Biochemist: A glutamate at the end of a target helix faces two antibody arginines, one from each chain. The target is an RNA polymerase sigma factor 70 region 4 type 2 domain-containing protein from the Parcubacteria group.

Target sequence: MKVSSTYSTILVEPVLGKLSLAYQEVFTLHHESDLTFAEISAQLGKSINTVKSQYRRALLALQKLLT

Starting Fv: VH: QVQLEQSGAEVKKPGSSVKVSCKASGPTFGGNVFSWVRQAPGQGLEWMGRINPFRGRANYAQKFQGRVTFTADKSTATSYMELRSLKSEDTAVYYCARMEPTSFFLEMAVWGLGTTVTVSS VL: DIVMTQSPLSLPVIPGEPASISCRSSQSLLLFPFVNRLDWYLQKPGQSPQLLIYLASKRASGVPDRFSGSGSGTDFTLTISRVEAEDVGVYYCLQSIQHSPHTFGGGTKLEIK

The predicted pose of the binder on its target:
Amino acid sequence: MKVSSTYSTILVEPVLGKLSLAYQEVFTLHHESDLTFAEISAQLGKSINTVKSQYRRALLALQKLLT
Amino acid sequence: QVQLEQSGAEVKKPGSSVKVSCKASGPTFGGNVFSWVRQAPGQGLEWMGRINPFRGRANYAQKFQGRVTFTADKSTATSYMELRSLKSEDTAVYYCARMEPTSFFLEMAVWGLGTTVTVSS
Amino acid sequence: DIVMTQSPLSLPVIPGEPASISCRSSQSLLLFPFVNRLDWYLQKPGQSPQLLIYLASKRASGVPDRFSGSGSGTDFTLTISRVEAEDVGVYYCLQSIQHSPHTFGGGTKLEIK
Repeated sequence: MKVSSTYSTILVEPVLGKLSLAYQEVFTLHHESDLTFAEISAQLGKSINTVKSQYRRALLALQKLLT
Repeated sequence: QVQLEQSGAEVKKPGSSVKVSCKASGPTFGGNVFSWVRQAPGQGLEWMGRINPFRGRANYAQKFQGRVTFTADKSTATSYMELRSLKSEDTAVYYCARMEPTSFFLEMAVWGLGTTVTVSS
Repeated sequence: DIVMTQSPLSLPVIPGEPASISCRSSQSLLLFPFVNRLDWYLQKPGQSPQLLIYLASKRASGVPDRFSGSGSGTDFTLTISRVEAEDVGVYYCLQSIQHSPHTFGGGTKLEIK
């Protein structure tokens, strides 16, 4: 069964698409839920290097969106 | 769509406790942070705190520290707010809100309808 | 705790005219020198609060473009370019720069003259 993430669709800036959702997820888990990158790696099933890369990309996207 | 279902209205005596539930239905249950906000009759919104269901980590506003406990069950997507040693000043509508990502931050984007708690002798 | 001060307390407006609501914080709400952790909520009569504006200036989904947010640091403004009857209710700002506590402003009641 497909699980719909309607909150992501409703509240996410459309121009950034699904890559932005992945970056947002990593950023939010780190900054709002206090997870370490290792904990995010375990929770999302991503390598720690992928998590770090997505975090860096999230910061760049956020800066571009807001400046 | 995500919906938040809160438990029904409660009438309580001073000195007792109340436990309000908030169940999310719909997609995704992992990593979601719940916030609890109350509103006394004719008054503004008052932030009580938040809980992360994955870590069971709760943050409480100083006013409620020691009197409130948030719990969460990740598997049922339910948060609970228990307020102890009730006083008449605790008469209010108690809202839960699910924190949702918007632009990389969590926001209170989805709100329950509220649970009225009346504390009277 | 960060204190959030809203003005005015009550704002009677003629439909079709603009309205402006001020929110000031006792500390800067800037994070990463480009993120303002300031949100705006509307509570219509008899309803739960709803998110209008996040990160000071971003409209939540479904919010009409007559609503705009501006400001940075400690001074923030919500502007309604042309007030409509359905805009009545109480407006709250909220700071969330820290995990705990978040604090609401005291509210601004917008009403039709």

Structural biologist: That is Glu32, paired with H:Arg50 and L:Arg37. H: and L: mark the antibody's heavy and light chains, each numbered sequentially; target residues have no prefix. Every structure and binding effect here is computed, not measured. Each mutant is compared with the reference, the best design so far.

Biochemist: What does H:R57I do?

Structural biologist: Predicted binding is about unchanged, and the reference stays. Isoleucine cannot keep this CDR-H2 arginine's salt bridge to Asp34, so the bridge seems dispensable, though the mutant's pose is uncertain.

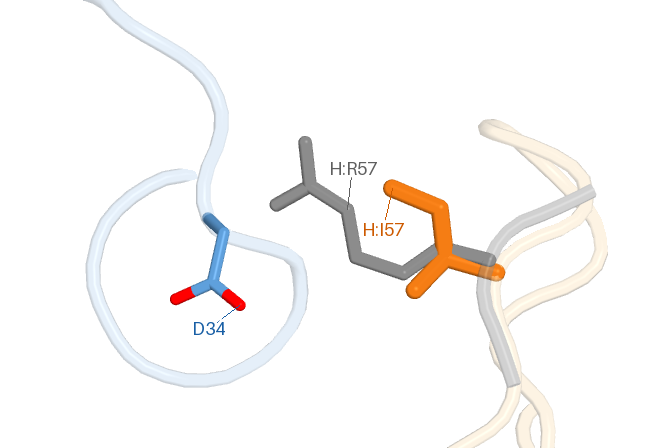
H:R57I near Asp34, with the old side chain gray, the new one orange and target residues blue. Each close-up shows one of several predicted models, with close polar atoms joined by dashes; the text follows the consensus of the predictions, so the two can differ.

Biochemist: And H:T102W, in CDR-H3?

Structural biologist: It is predicted to diminish binding. The threonine has no consistent target contact and the mutant cannot be placed reliably, so crowding by tryptophan is only a guess.

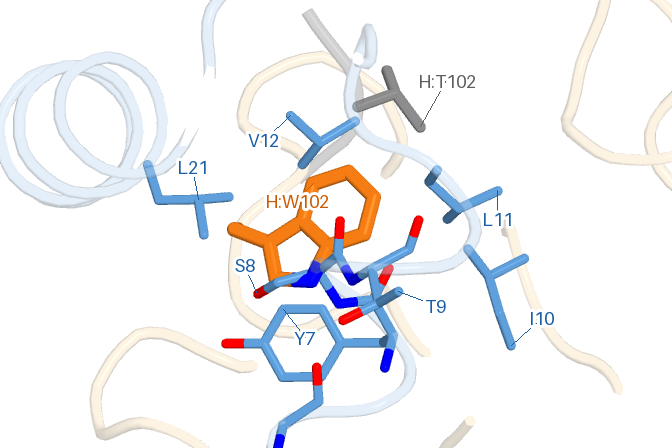
H:T102W on the reference pose, near Tyr7, Ile10 and Leu11.

Biochemist: H:N32L + H:E100K + L:F34T?

Structural biologist: Predicted binding diminishes. Only L:Phe34 has steady contacts, against Leu62, Gln63, Leu66 and Thr67. Threonine would cover less of that patch, but no clear pose emerges, and any of the substitutions could be responsible.

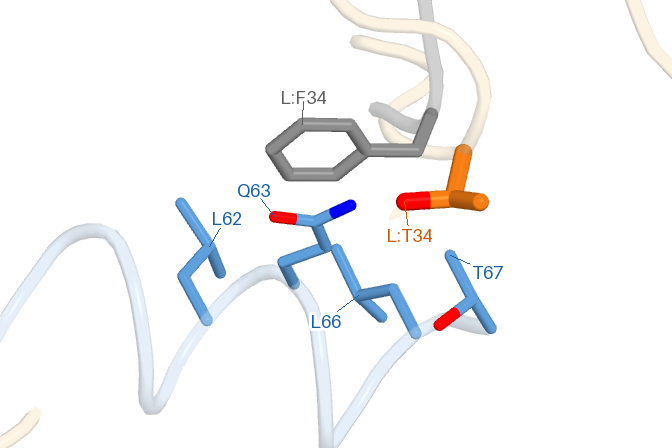
L:F34T on the reference pose, with Leu62, Gln63, Leu66 and Thr67.

Biochemist: How about H:P27N + L:R37Y + L:L55A?

Structural biologist: This is expected to diminish binding. It removes the charge pairing L:Arg37 with Glu32 and shortens L:Leu55, which rests on Leu66. Either could matter; the new contacts are unresolved.

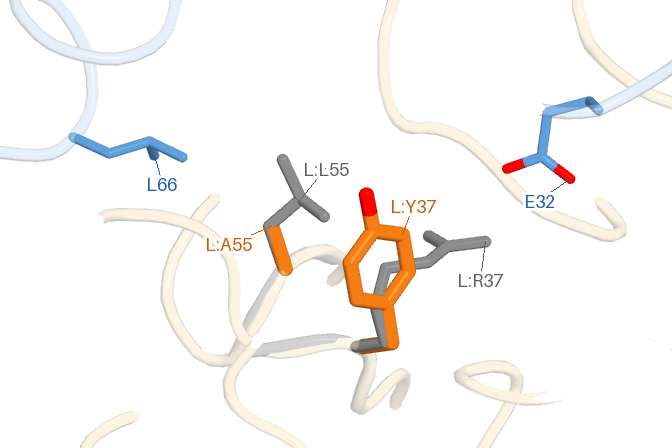
L:R37Y and L:L55A on the reference pose, with Glu32 and Leu66.

Biochemist: H:G31F + H:F104L + L:R37G?

Structural biologist: Modelled binding diminishes, with no dependable pose. The Glu32 bridge from L:Arg37 goes, as does the H:Phe104 ring lying against Gln24, Phe27, Ala58 and Leu62. Their effects cannot be separated from the added bulk at H:31.

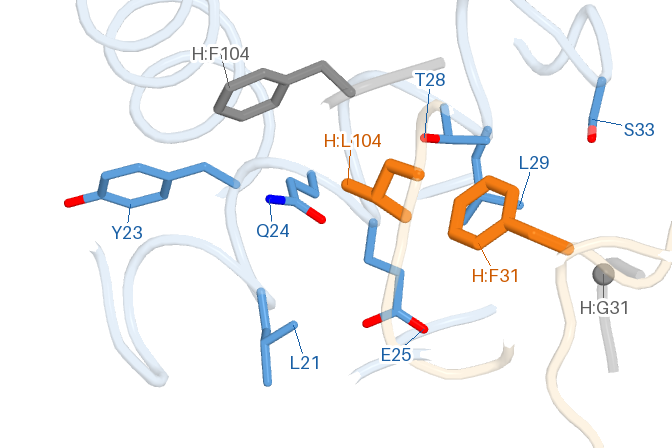
H:F104L and H:G31F on the reference pose, near Gln24, Thr28 and Ser33.

Biochemist: H:R57K + H:T102L + H:F104S?

Structural biologist: The trio is predicted to diminish binding. Small, polar serine is a plausible culprit in place of the H:Phe104 ring, but it is not isolated and the pose is unclear.

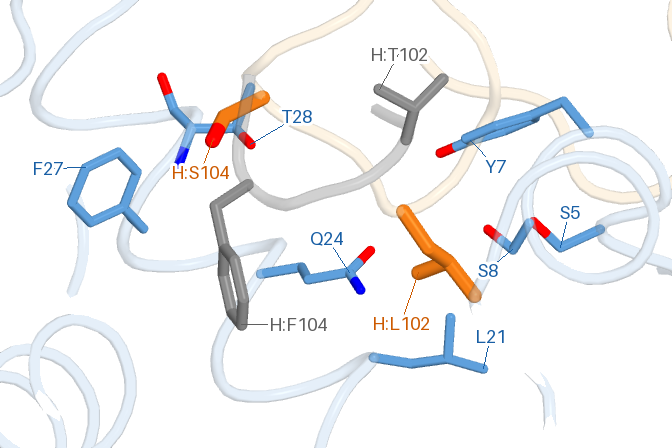
H:F104S and H:T102L on the reference pose, near Tyr7, Gln24 and Phe27.

Biochemist: What about L:K58H?

Structural biologist: Predicted binding holds about level, so it is not adopted. This CDR-L2 lysine leans on Leu65 and Leu66, apparently without being essential. Where histidine sits is uncertain.

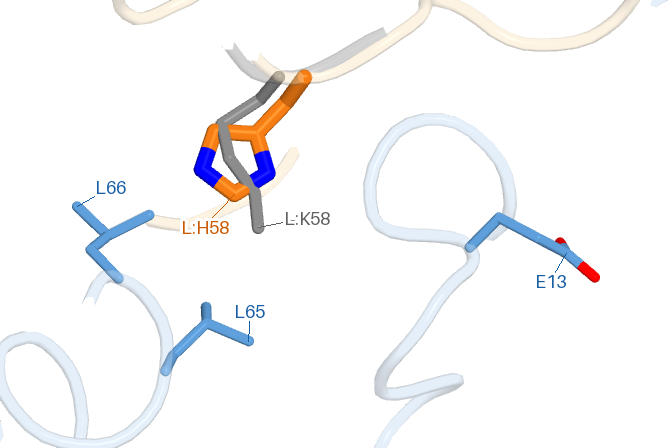
L:K58H near Leu65 and Leu66.

Biochemist: H:R98Y + H:F105R + H:L106A?

Structural biologist: Together they are predicted to diminish binding. H:Phe105 covers Phe27 and Leu62, while H:Leu106 meets Thr28 and Glu32. Putting charge on a hydrophobic patch and trimming its neighbor could both hurt, though no reliable pose confirms it.

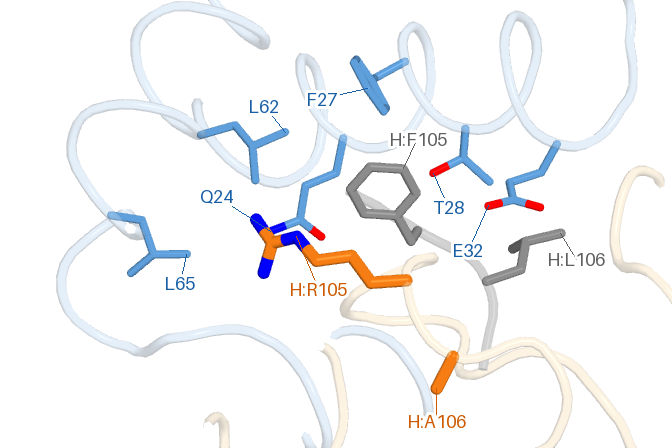
H:F105R and H:L106A on the reference pose, near Phe27, Thr28, Glu32 and Leu62.

Biochemist: And H:R55N, in CDR-H2?

Structural biologist: It is predicted to boost binding greatly, and becomes the reference. Arginine lies against Leu35 and bridges to Glu39; asparagine instead hydrogen-bonds to the Asp34 backbone. H:Arg57 also gains a bond to that backbone, the H:Gly30 backbone bonds to Gln43, and H:Val33 meets Ser33, while L:His99 loses its bond to the His31 backbone. The shorter side chain probably lets the antibody settle closer to the target loop.

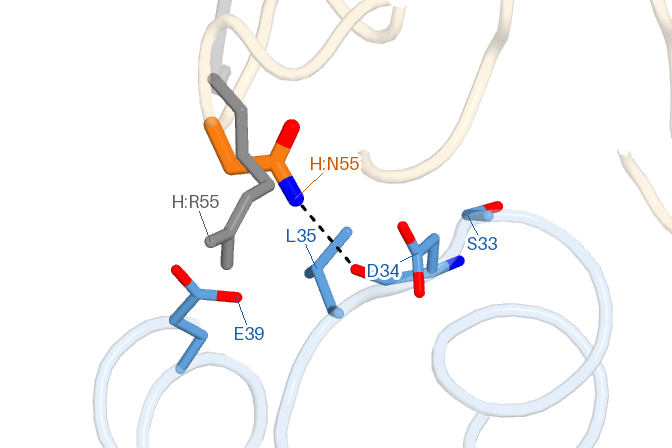
H:R55N with Ser33, Asp34, Leu35 and Glu39.

Biochemist: H:P101K + H:S103G + L:L29V?

Structural biologist: The combination is predicted to boost binding and is carried forward. The pose shifts: H:Pro101 contacts Tyr7, Ile10 and Val12, whereas lysine lies along Gln24 and Thr28, hydrogen-bonding to Gln24. H:103 loses its backbone bond to Tyr7, and L:29 has no steady contact either way. Moving CDR-H3's grip toward the helix may help, but no single substitution can take the credit.

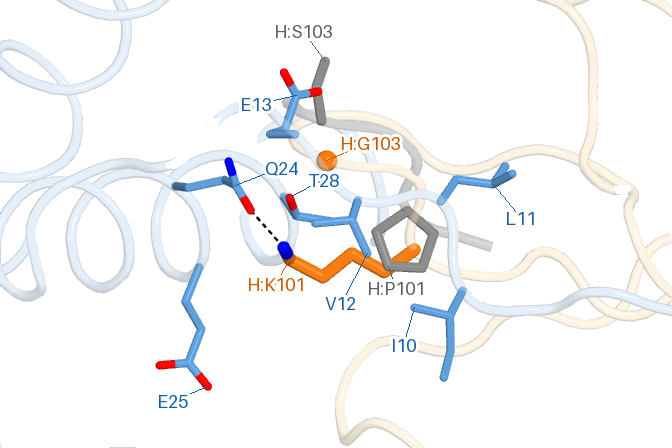
H:P101K and H:S103G near Ile10, Val12, Gln24 and Thr28.

Biochemist: H:T28L, in CDR-H1?

Structural biologist: Predicted binding diminishes. Neither side chain holds a target contact, but the pose moves and neighboring H:Phe29 leaves target Thr28, suggesting an indirect effect.

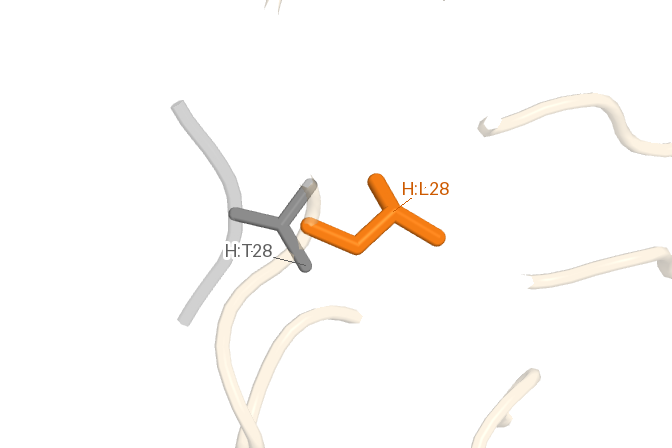
H:T28L, with no target residue close enough to draw.

Biochemist: H:N59F + H:F104T + H:L106N?

Structural biologist: This is predicted to diminish binding sharply, and leaves no trustworthy pose. H:Asn59 only grazes Asp34, but H:Phe104 now also reaches Ala61 and Leu65, and H:Leu106 lies against Thr28 and Glu32. Making both polar probably strips away central packing.

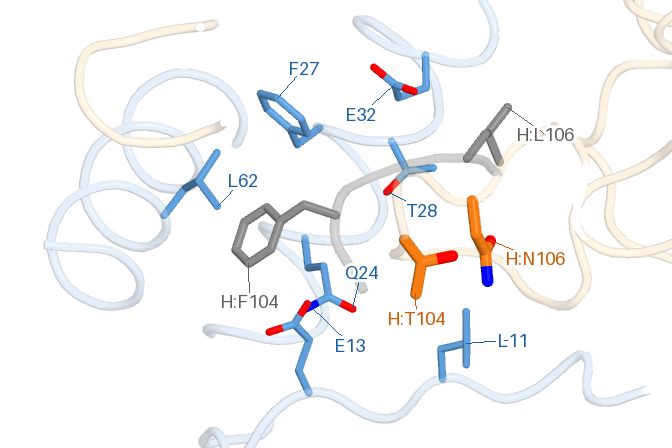
H:F104T and H:L106N on the reference pose, near Phe27, Thr28, Glu32 and Leu62.

Biochemist: What does H:T102W do in this reference?

Structural biologist: Predicted binding barely changes, and threonine stays. It rests on Leu11, whereas tryptophan just brushes Thr6. Since this substitution scores worse in the starting design, its cost seems to depend on the surrounding loop and pose.

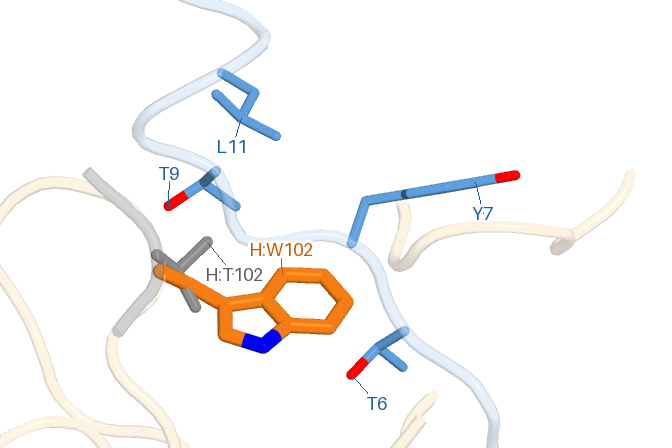
H:T102W near Thr6, Tyr7 and Leu11.

Biochemist: And H:F104L alone?

Structural biologist: It is predicted to diminish binding. Leucine keeps Gln24, Phe27, Leu62 and the backbone bond to Thr28, and adds Leu16, but misses Ala58, Ala61 and Leu65. The pose shifts, and despite some new contacts elsewhere, H:Lys101 loses its Gln24 bond and H:Phe105 leaves Leu62. Hydrophobicity alone seems insufficient; the ring's reach apparently matters.

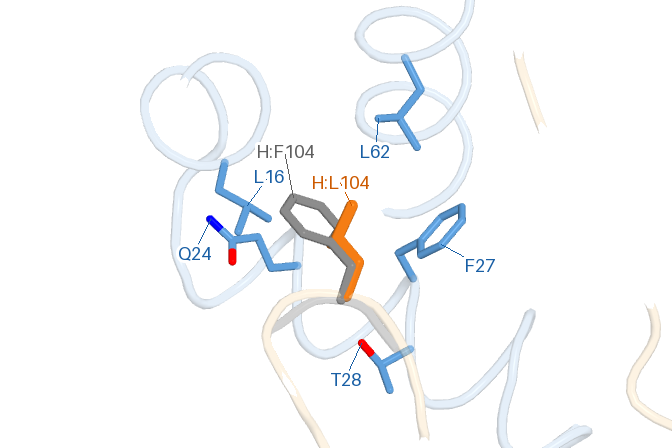
H:F104L, with the earlier binder laid onto the new pose, near Leu16, Gln24, Phe27 and Leu62.

Biochemist: H:G30I + L:P33G + L:F34Y?

Structural biologist: They are predicted to boost binding, making this the reference. Isoleucine packs against Leu29 and Gln43, which glycine only skims. Tyrosine keeps phenylalanine's partners, and L:33 has no steady contact. As the pose adjusts, H:Phe54 gains Gln43 and L:Val35 loses Leu62. The added CDR-H1 packing is a plausible, unisolated cause.

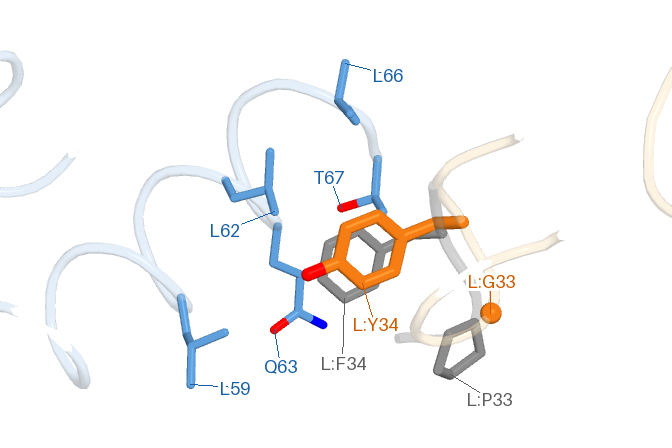
L:F34Y and L:P33G near Leu62, Gln63, Leu66 and Thr67.

Biochemist: H:I30Q + H:G31N + H:G103N?

Structural biologist: Predicted binding diminishes steeply. Glutamine loses isoleucine's packing, H:31 loses its backbone bond to Ser33, and H:103 still only grazes the target. H:Phe29 also leaves Leu29, and H:Asn55 releases the Asp34 backbone. Replacing glycines may disturb the loops' close fit.

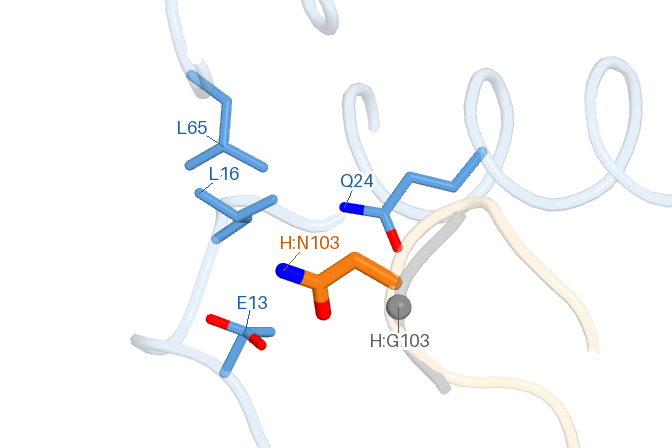
H:G103N, with the earlier binder laid onto the new pose, near Gln24 and Leu65.

Biochemist: H:R57K by itself?

Structural biologist: Modelled binding is much the same, so arginine stays. Lysine keeps the packing and backbone bond at Asp34 but drops arginine's bridge to Glu39, while L:Val35 regains Leu62. That bridge appears to add little.

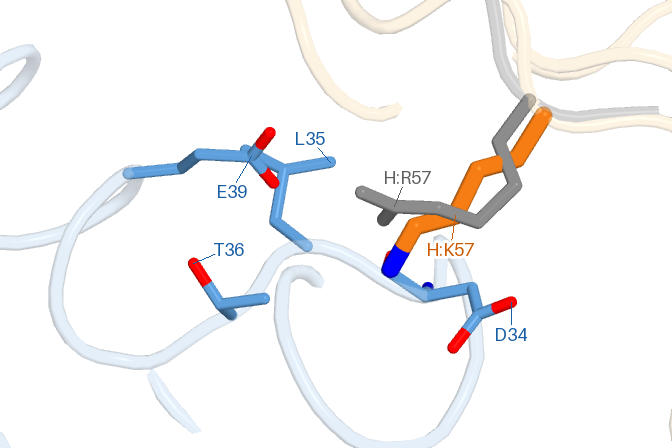
H:R57K with Asp34, Leu35, Thr36 and Glu39.

Biochemist: L:L31Y, in CDR-L1?

Structural biologist: It is predicted to diminish binding. Both side chains rest on target His31, and tyrosine even adds a hydrogen bond to it, so the contacts do not explain the loss.

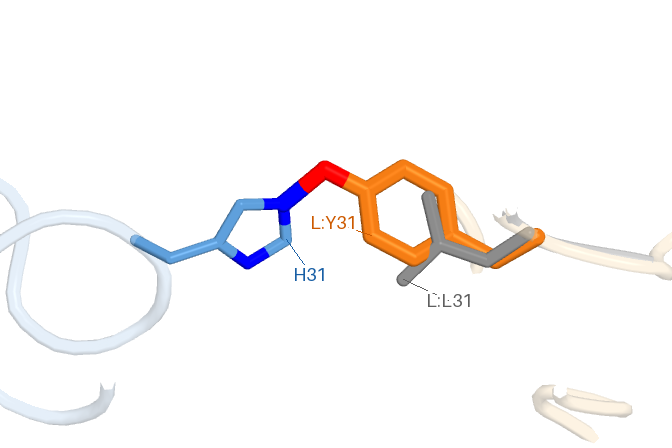
L:L31Y beside target His31.

Biochemist: Which design comes out best overall?

Structural biologist: The one carrying H:G30I + H:R55N + H:P101K + H:S103G + L:L29V + L:P33G + L:F34Y. It is predicted to bind far better than the start, with a confidently modelled interface.

Final Fv: VH: QVQLEQSGAEVKKPGSSVKVSCKASGPTFIGNVFSWVRQAPGQGLEWMGRINPFNGRANYAQKFQGRVTFTADKSTATSYMELRSLKSEDTAVYYCARMEKTGFFLEMAVWGLGTTVTVSS VL: DIVMTQSPLSLPVIPGEPASISCRSSQSVLLFGYVNRLDWYLQKPGQSPQLLIYLASKRASGVPDRFSGSGSGTDFTLTISRVEAEDVGVYYCLQSIQHSPHTFGGGTKLEIK

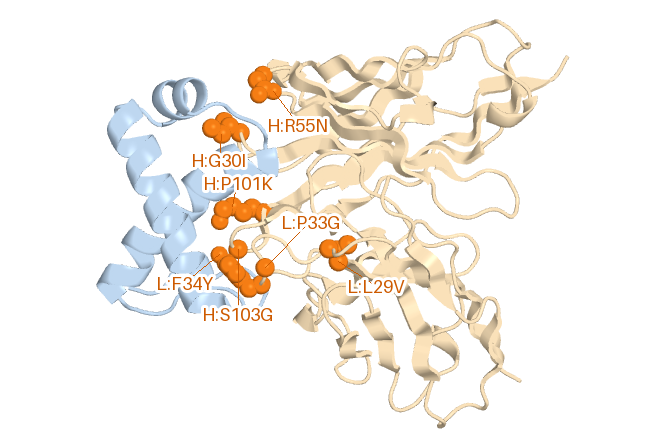
The final complex, target pale blue and binder pale orange, with side chains that differ from the start as orange spheres.

Biochemist: So what does this target want?

Structural biologist: The predictions favor aromatic rings on the helical patch around Phe27, Leu62 and Leu66: phenylalanine at H:104, supported by H:Phe105, L:Phe32 and L:Tyr34. Along the Ser33 and Asp34 loop they favor backbone hydrogen bonds, from H:Gly31, H:Asn52 and especially a short asparagine at H:55. The best design also has hydrophobic H:Ile30 against Leu29, H:Lys101 at Gln24, and H:Leu106 and L:Arg37 at Glu32, though none is tested alone. H:57 and L:58 appear tolerant.

They argue against shrinking H:Phe104, restoring arginine at H:55, leucine at H:28, tyrosine at L:31, and combinations that make the central hydrophobic residues polar. An extra salt bridge or hydrogen bond does not by itself mean better predicted binding.